# Shaping a minibinder against an L,D-transpeptidase domain

An arginine on one helix of the target met three aspartates of the starting binder, with a phenylalanine beside it offering a nonpolar surface. The target was an L,D-TPase catalytic domain-containing protein from unclassified Alphaproteobacteria, and the binder was a three-helix protein of 66 residues.

Target sequence: MALHVPPTPVNTSKAASSKVDYIVVQKQARLLSLWKDGRVLRTYSVMAMGENPVGHKVYEGDERTPEGQYYIDEKHVSQNFQKFLGISYPNQQDSLLAKRFGVSPGGQVGIHGDRGGMSGFFQRYDRNWTDGCLAIRNKDIEEVYSLVEVGTPILIKP

Starting binder: DELDEFYKEYFQLLKNYPGMSKKELMEKQFELFQKYKDDFEKSDDEADKIFYNKLQQQFEAYFKSQ

The two are predicted to dock like this:
Amino acid sequence: MALHVPPTPVNTSKAASSKVDYIVVQKQARLLSLWKDGRVLRTYSVMAMGENPVGHKVYEGDERTPEGQYYIDEKHVSQNFQKFLGISYPNQQDSLLAKRFGVSPGGQVGIHGDRGGMSGFFQRYDRNWTDGCLAIRNKDIEEVYSLVEVGTPILIKP
Amino acid sequence: DELDEFYKEYFQLLKNYPGMSKKELMEKQFELFQKYKDDFEKSDDEADKIFYNKLQQQFEAYFKSQ
Repeated sequence: MALHVPPTPVNTSKAASSKVDYIVVQKQARLLSLWKDGRVLRTYSVMAMGENPVGHKVYEGDERTPEGQYYIDEKHVSQNFQKFLGISYPNQQDSLLAKRFGVSPGGQVGIHGDRGGMSGFFQRYDRNWTDGCLAIRNKDIEEVYSLVEVGTPILIKP
Repeated sequence: DELDEFYKEYFQLLKNYPGMSKKELMEKQFELFQKYKDDFEKSDDEADKIFYNKLQQQFEAYFKSQ
């Protein structure tokens, strides 16, 4: 059994440079994967999406998770969802499409956990305020939050 | 144009979703997509091209899961 030899800390910026490069979500597979250096670093189950899981989000209130290329545009601690990472929906393509349909594209789509310490009952009642969010387990959102920086690209596939 | 009618019909499917199964919705979306496929392929409108690609990806993913 090899003994642990603690290395001298090289650099705190090196620890920050170990953040993930991008995120891939596969909606049909219900998988969220963190990628680094061309490899899958972590994969998580997506426990819930928008109530209408089929198709790209077109309008505010359609309860669909968007599909396309985005980035993480904010992060915060959430009383309701433990941690929240915001997704840059709508992007320019979404705005063009919403205009083609003559509707508002909506917004406030993100990745989050469950209510800490609360039953799934409260989650069901609160889910209608979000219009396509990706819910993952609390232990998983903690890890994702720690590994993912604002600006991280995310690809959401059907 | 022909695709203006497509967008109206597609929007109505989205609004009516709570009254049908997920499979039924996908089948109706596919039928509508097939009806207008040639019109999408002829269009030079950027929004039409964007949506055509998204629909193709949606149906490819669906049919792989069958």

All structures and binding effects here were computed rather than measured, and could be mistaken. Each variant was built on the best design so far, called the parent, and compared with it. Changes were carried forward only when the variant outranked its parent.

## The R100 helix and the edge near Q28

The first variant carried D4->E in helix 1, and the predicted verdict was weaker binding. Binder D4 had formed a salt bridge with target R100, whereas E4 only grazed it. Glutamate keeps the charge but adds a methylene, so the extra length probably misplaced the carboxylate.

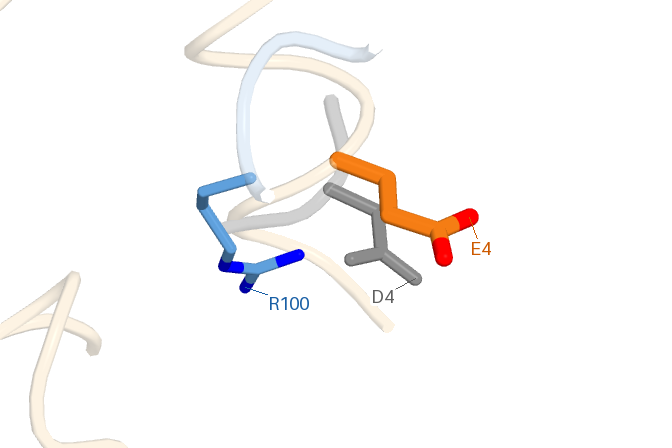
D4->E beside target R100, with the old side chain gray, the new one orange and target residues blue. Only one of the repeated predictions is pictured each time, with dashes for its possible hydrogen bonds; only those that persist from model to model count as bonds in the text.

Our model suggested that D45->A, F51->Y and Q58->R together severely hindered recognition. In helix 3, F51 had rested on target L97 and F101, while the other two residues made only glancing contact. A hydroxyl might suit that nonpolar patch poorly, but no reliable complex emerged, and no single change could be blamed.

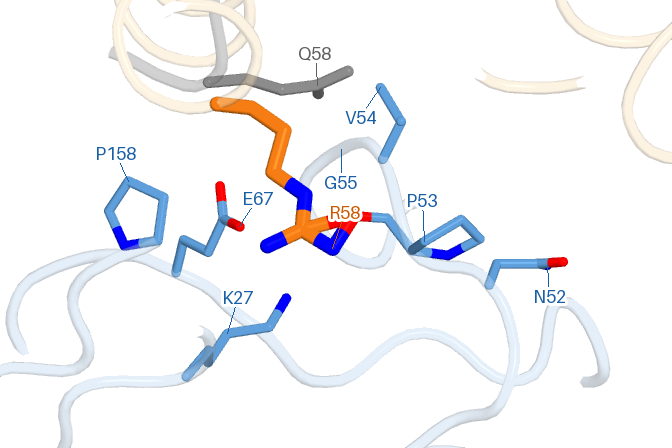
Q58->R with nearby target residues, including V54, G55, E67 and P158.

D48->V, early in helix 3, was predicted to strongly disfavor complex formation. The aspartate had paired with target R100, and the valine variant could not be placed with confidence. That left open whether the cause lay at the interface or in the binder's own structure.

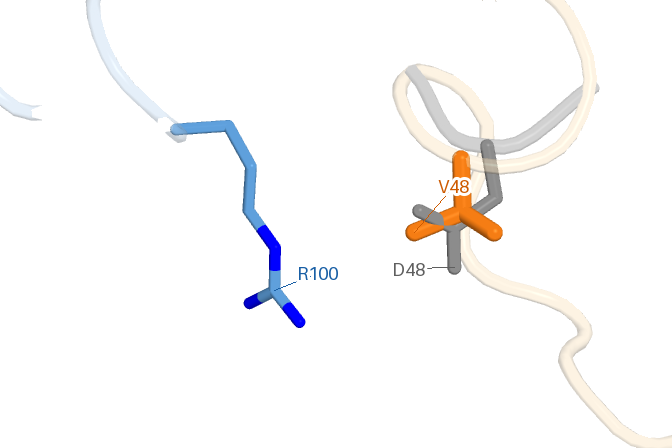
D48->V beside target R100.

For A61->E, late in helix 3, the computed verdict was roughly neutral. Glutamate still lay against target P158, but the backbone hydrogen bond to target Q28 disappeared. New packing of binder I50 and K54 on target L97 may have compensated. The parent stayed.

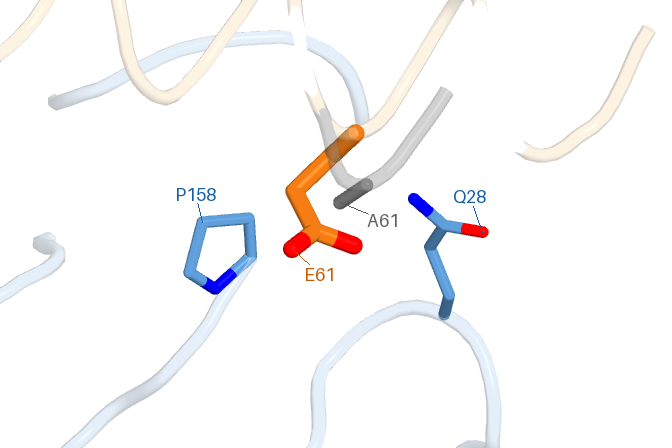
A61->E with target Q28 and P158.

## The loop around Y59 and R64

The model indicated that L14->F, K54->I and Y62->Q greatly impaired recognition. Binder L14, in helix 1, had nestled against target V58, Y59 and R64. Binder K54 had touched target H56 and hydrogen-bonded to the backbone of target E67, while Y62 barely reached the target. Isoleucine cannot make that side-chain bond, and phenylalanine may have crowded the loop, but there was no dependable pose in which to check either idea.

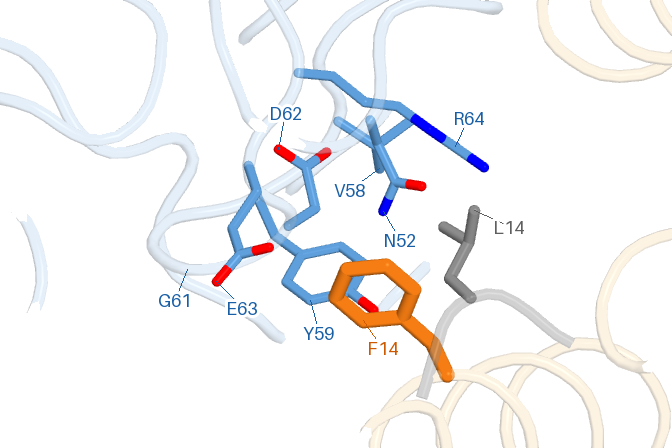
L14->F among target residues including V58, Y59 and R64.

L14->H with I50->L likely disfavored complex formation, according to the prediction. The binder adopted a different pose: H14 left the target loop and merely brushed Q28, while position 50 moved from target Q93 and L96 to D114 and G116. A polar ring in place of leucine may have loosened the original seat, although neither change was tested alone.

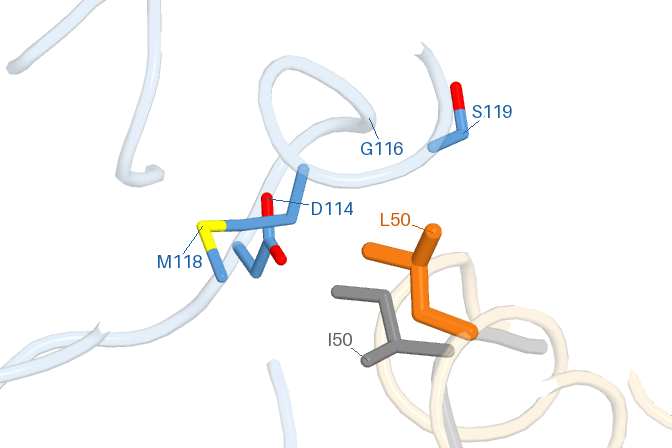
I50->L near target D114, G116, M118 and S119, with the old binder laid onto the new pose.

## The L97 patch and the polar residues nearby

Next came D45->E with F51->M, and the verdict was stronger predicted binding. M51 covered target L97 and F101 just as phenylalanine had, and loop residue 45 gave up a faint contact with target R100. Flexible methionine may have fitted the patch more comfortably, but the contacts did not explain the gain. This variant became the parent.

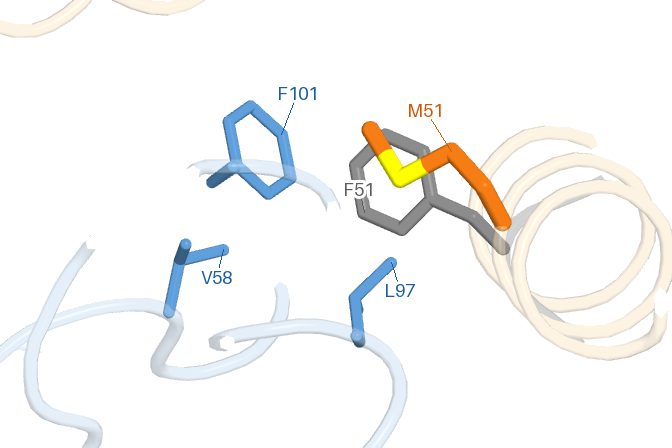
F51->M with target V58, L97 and F101.

Our model suggested that Y17->S and Q58->N enhanced recognition. Binder Y17 had leaned on target N52, and S17 instead hydrogen-bonded to target R64. Binder Q58 had lain against target G55, and N58 hydrogen-bonded to target E67. Short polar groups seemed to suit these charged loop residues, though their separate contributions were unknown. Both changes were kept.

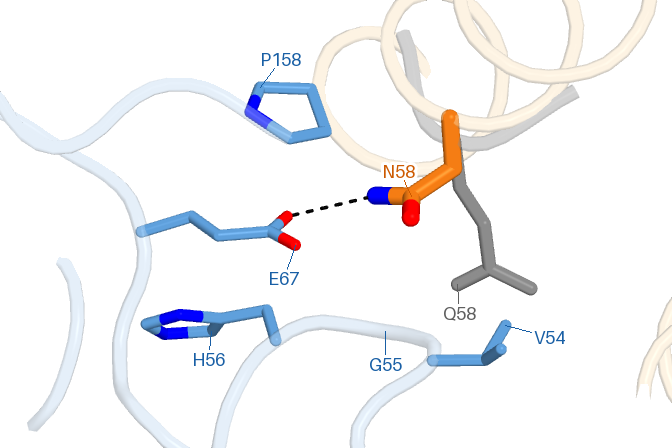
Q58->N with target residues including G55, H56 and E67.

A47->V, in helix 3, was expected to favor complex formation. In the parent, alanine had packed only on target R100, while valine also reached L96 and L97. Binder I50 and K54 settled onto L97 too. The added nonpolar packing apparently outweighed the loss of the salt bridge between binder D48 and R100, and V47 was carried forward.

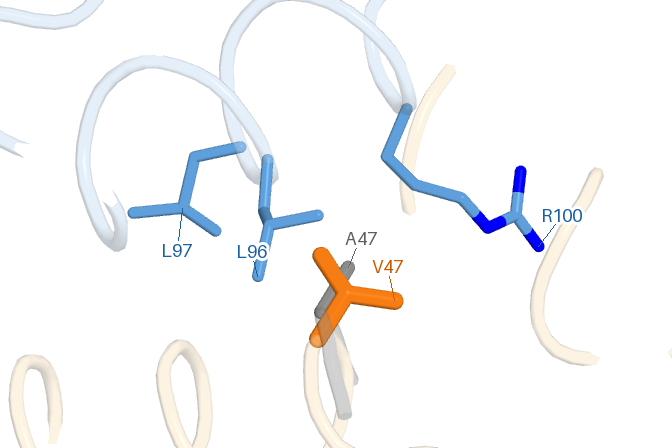
A47->V against target L96, L97 and R100.

## Helix 1 and the loop that follows it

For P18->K, the computed verdict was destabilizing for binding. The loop proline had made no lasting contact, and lysine only skimmed target N52. Elsewhere, binder L14, E46 and K54 lost their packing on target Y59, L96 and H56, respectively. Removing proline may have relaxed the loop without giving lysine a partner in this setting.

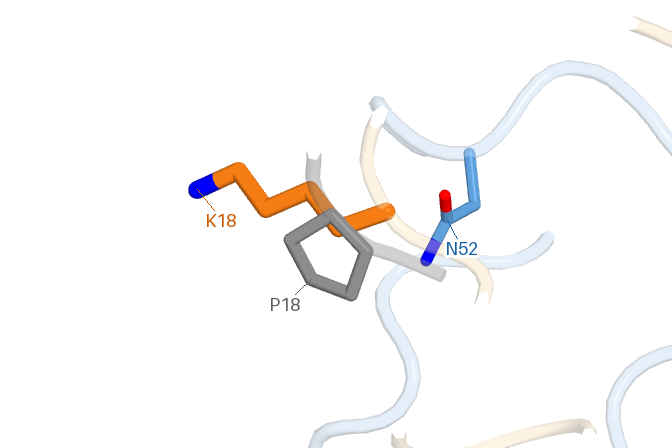
P18->K near target N52.

In the model, F11->L with L14->I left recognition about the same. L11 retained phenylalanine's contacts with target Y59, F101 and V103, suggesting that an aromatic ring was unnecessary there. Position 14 exchanged target V58 and Y59 for R64. The parent was retained.

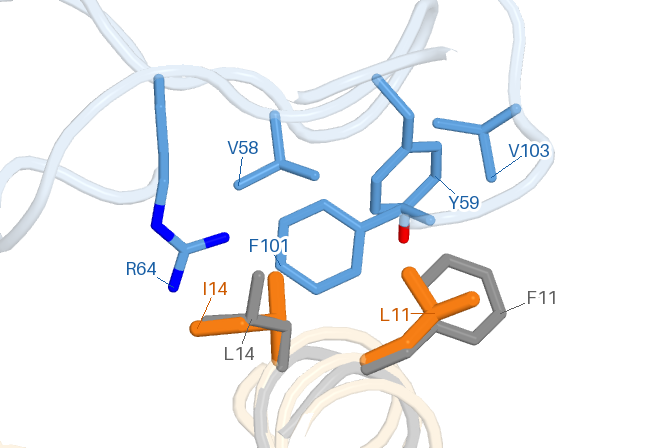
F11->L and L14->I with target V58, Y59, R64, F101 and V103.

Together, F11->L, P18->K and L25->F were predicted to favor complex formation. L11 again kept its partners, but K18 now formed salt bridges with target E51 and E63. In helix 2, F25 preserved leucine's contact with target V54 and added R64. Since K18 alone had fared worse, its companions may have helped position it, perhaps through the larger ring at 25. All three changes entered the parent.

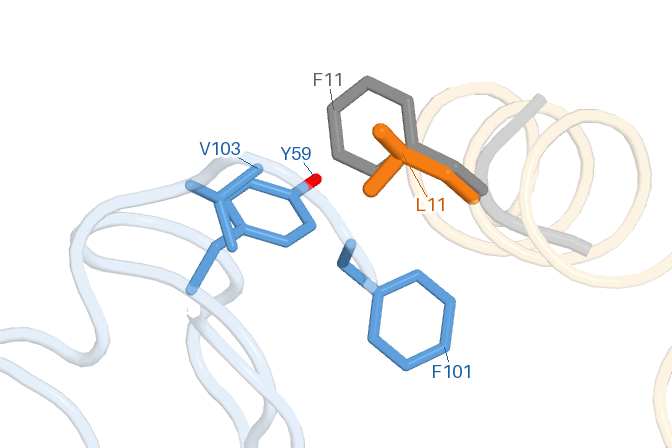
F11->L with target Y59, F101 and V103.

## The two ends of the interface

D4->E was then tried on this parent, and the verdict was weaker modelled binding. Once more, the salt bridge to target R100 dwindled to a light touch. Binder D48 regained its own bridge, but hydrogen bonds to target E67 and Q28 were lost. Two different parents thus pointed to a preference for the shorter acid.

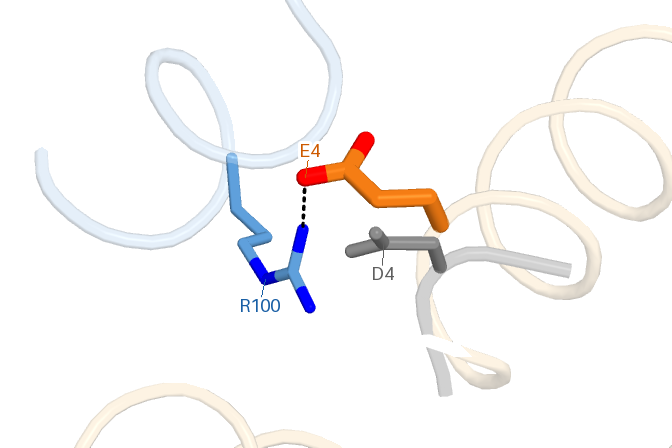
D4->E next to target R100.

Our model suggested that Y7->Q with L14->Q sharply hindered recognition. Binder Y7 had covered target R100 and F101, and L14 had sat on target V58, Y59 and R64. With two glutamines, no trustworthy pose was found, plausibly because helix 1 had lost too much nonpolar surface.

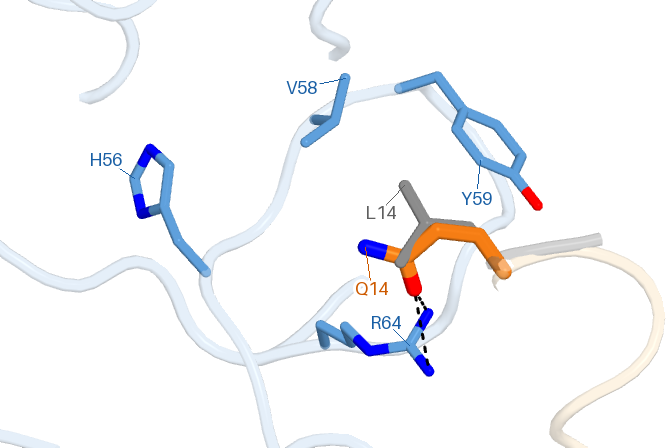
L14->Q with target H56, V58, Y59 and R64.

L3->Y with Y62->L was computed to weigh heavily against complex formation. Position 3 scarcely met target R100 before or after, and position 62 lost only a marginal contact with target Q28. Farther away, binder K54 and N58 lost their hydrogen bonds to target E67, and binder M26 left target V54. The local contacts did not account for so large an effect, which might have reflected a shift within the helical bundle.

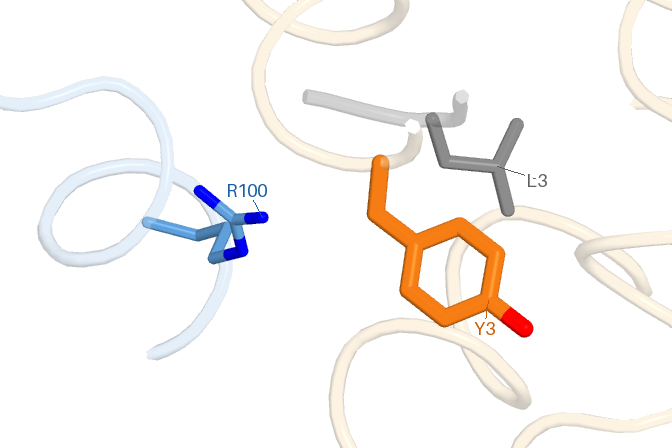
L3->Y near target R100.

For L14->V, Q57->N and A61->K, the predicted verdict was reduced binding. The smaller V14 held target V58 but no longer reached Y59 or R64. Neither N57 nor K61 made steady contact, whereas A61 had engaged target Q28 and P158. Binder K54 also released target H56 and E67. Any of these losses could have contributed.

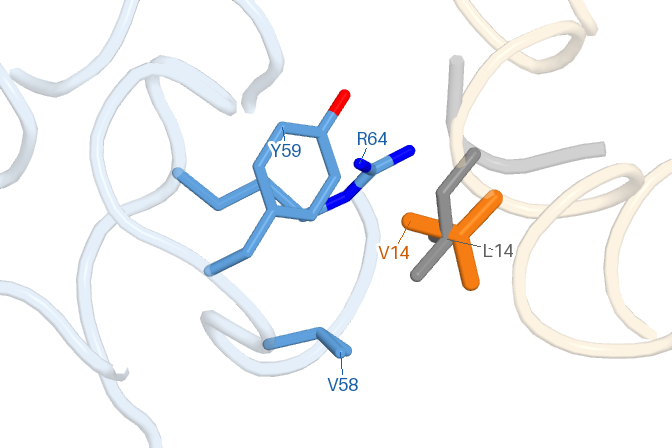
L14->V with target V58, Y59 and R64.

The model indicated that A61->L hindered recognition. Leucine still touched target P158, but the backbone bond to target Q28 vanished, as did the bonds from binder K54 and N58 to target E67. The bulkier side chain may have nudged helix 3 away from these partners.

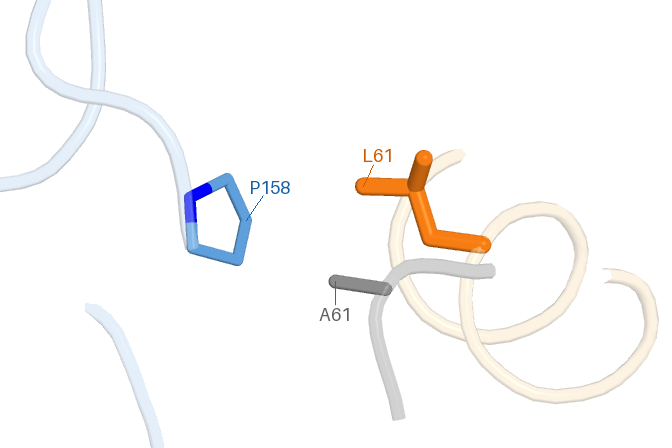
A61->L beside target P158.

## The interface as a whole

The best design carried F11->L, Y17->S, P18->K, L25->F, D45->E, A47->V, F51->M and Q58->N. Its predicted binding was far better than that of the start, and its interface was modelled with confidence.

Final binder: DELDEFYKEYLQLLKNSKGMSKKEFMEKQFELFQKYKDDFEKSDEEVDKIMYNKLQQNFEAYFKSQ

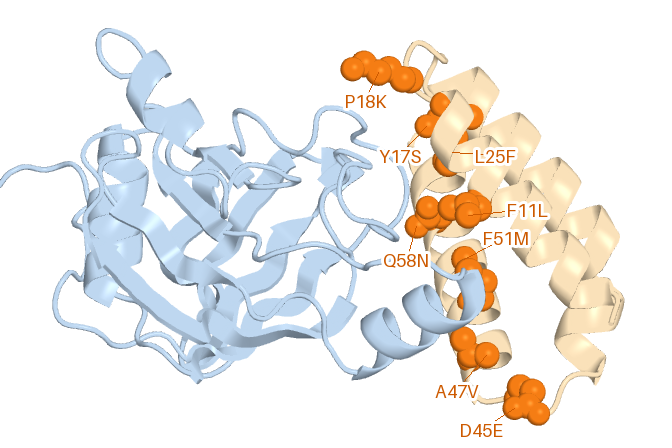
The final complex, with the target pale blue, the binder pale orange and side chains that differ from the start as orange spheres.

Against the target helix bearing L96, L97, R100 and F101, the predictions favored aspartate at binder position 4 and a largely nonpolar face of Y7, L11, V47, I50 and M51. Valine at 47 was the only gain traced to a single change, and position 11 appeared to accept either leucine or phenylalanine.

Against the target loops, they favored binder L14 on V58, Y59 and R64, and a small polar residue at 17 beside R64. Lysine at 18 reached target E51 and E63 when accompanied by L11 and F25. Along helix 3, the preferred design used K54 and N58 to hydrogen-bond to target E67, and kept a small alanine at 61 near target Q28 and P158.

The predictions argued against glutamate at 4, valine at 48, leucine at 61 and lysine at 18 on its own. Variants that made position 14 polar or replaced Y62 also fared poorly, though always alongside other changes, so those warnings were less certain.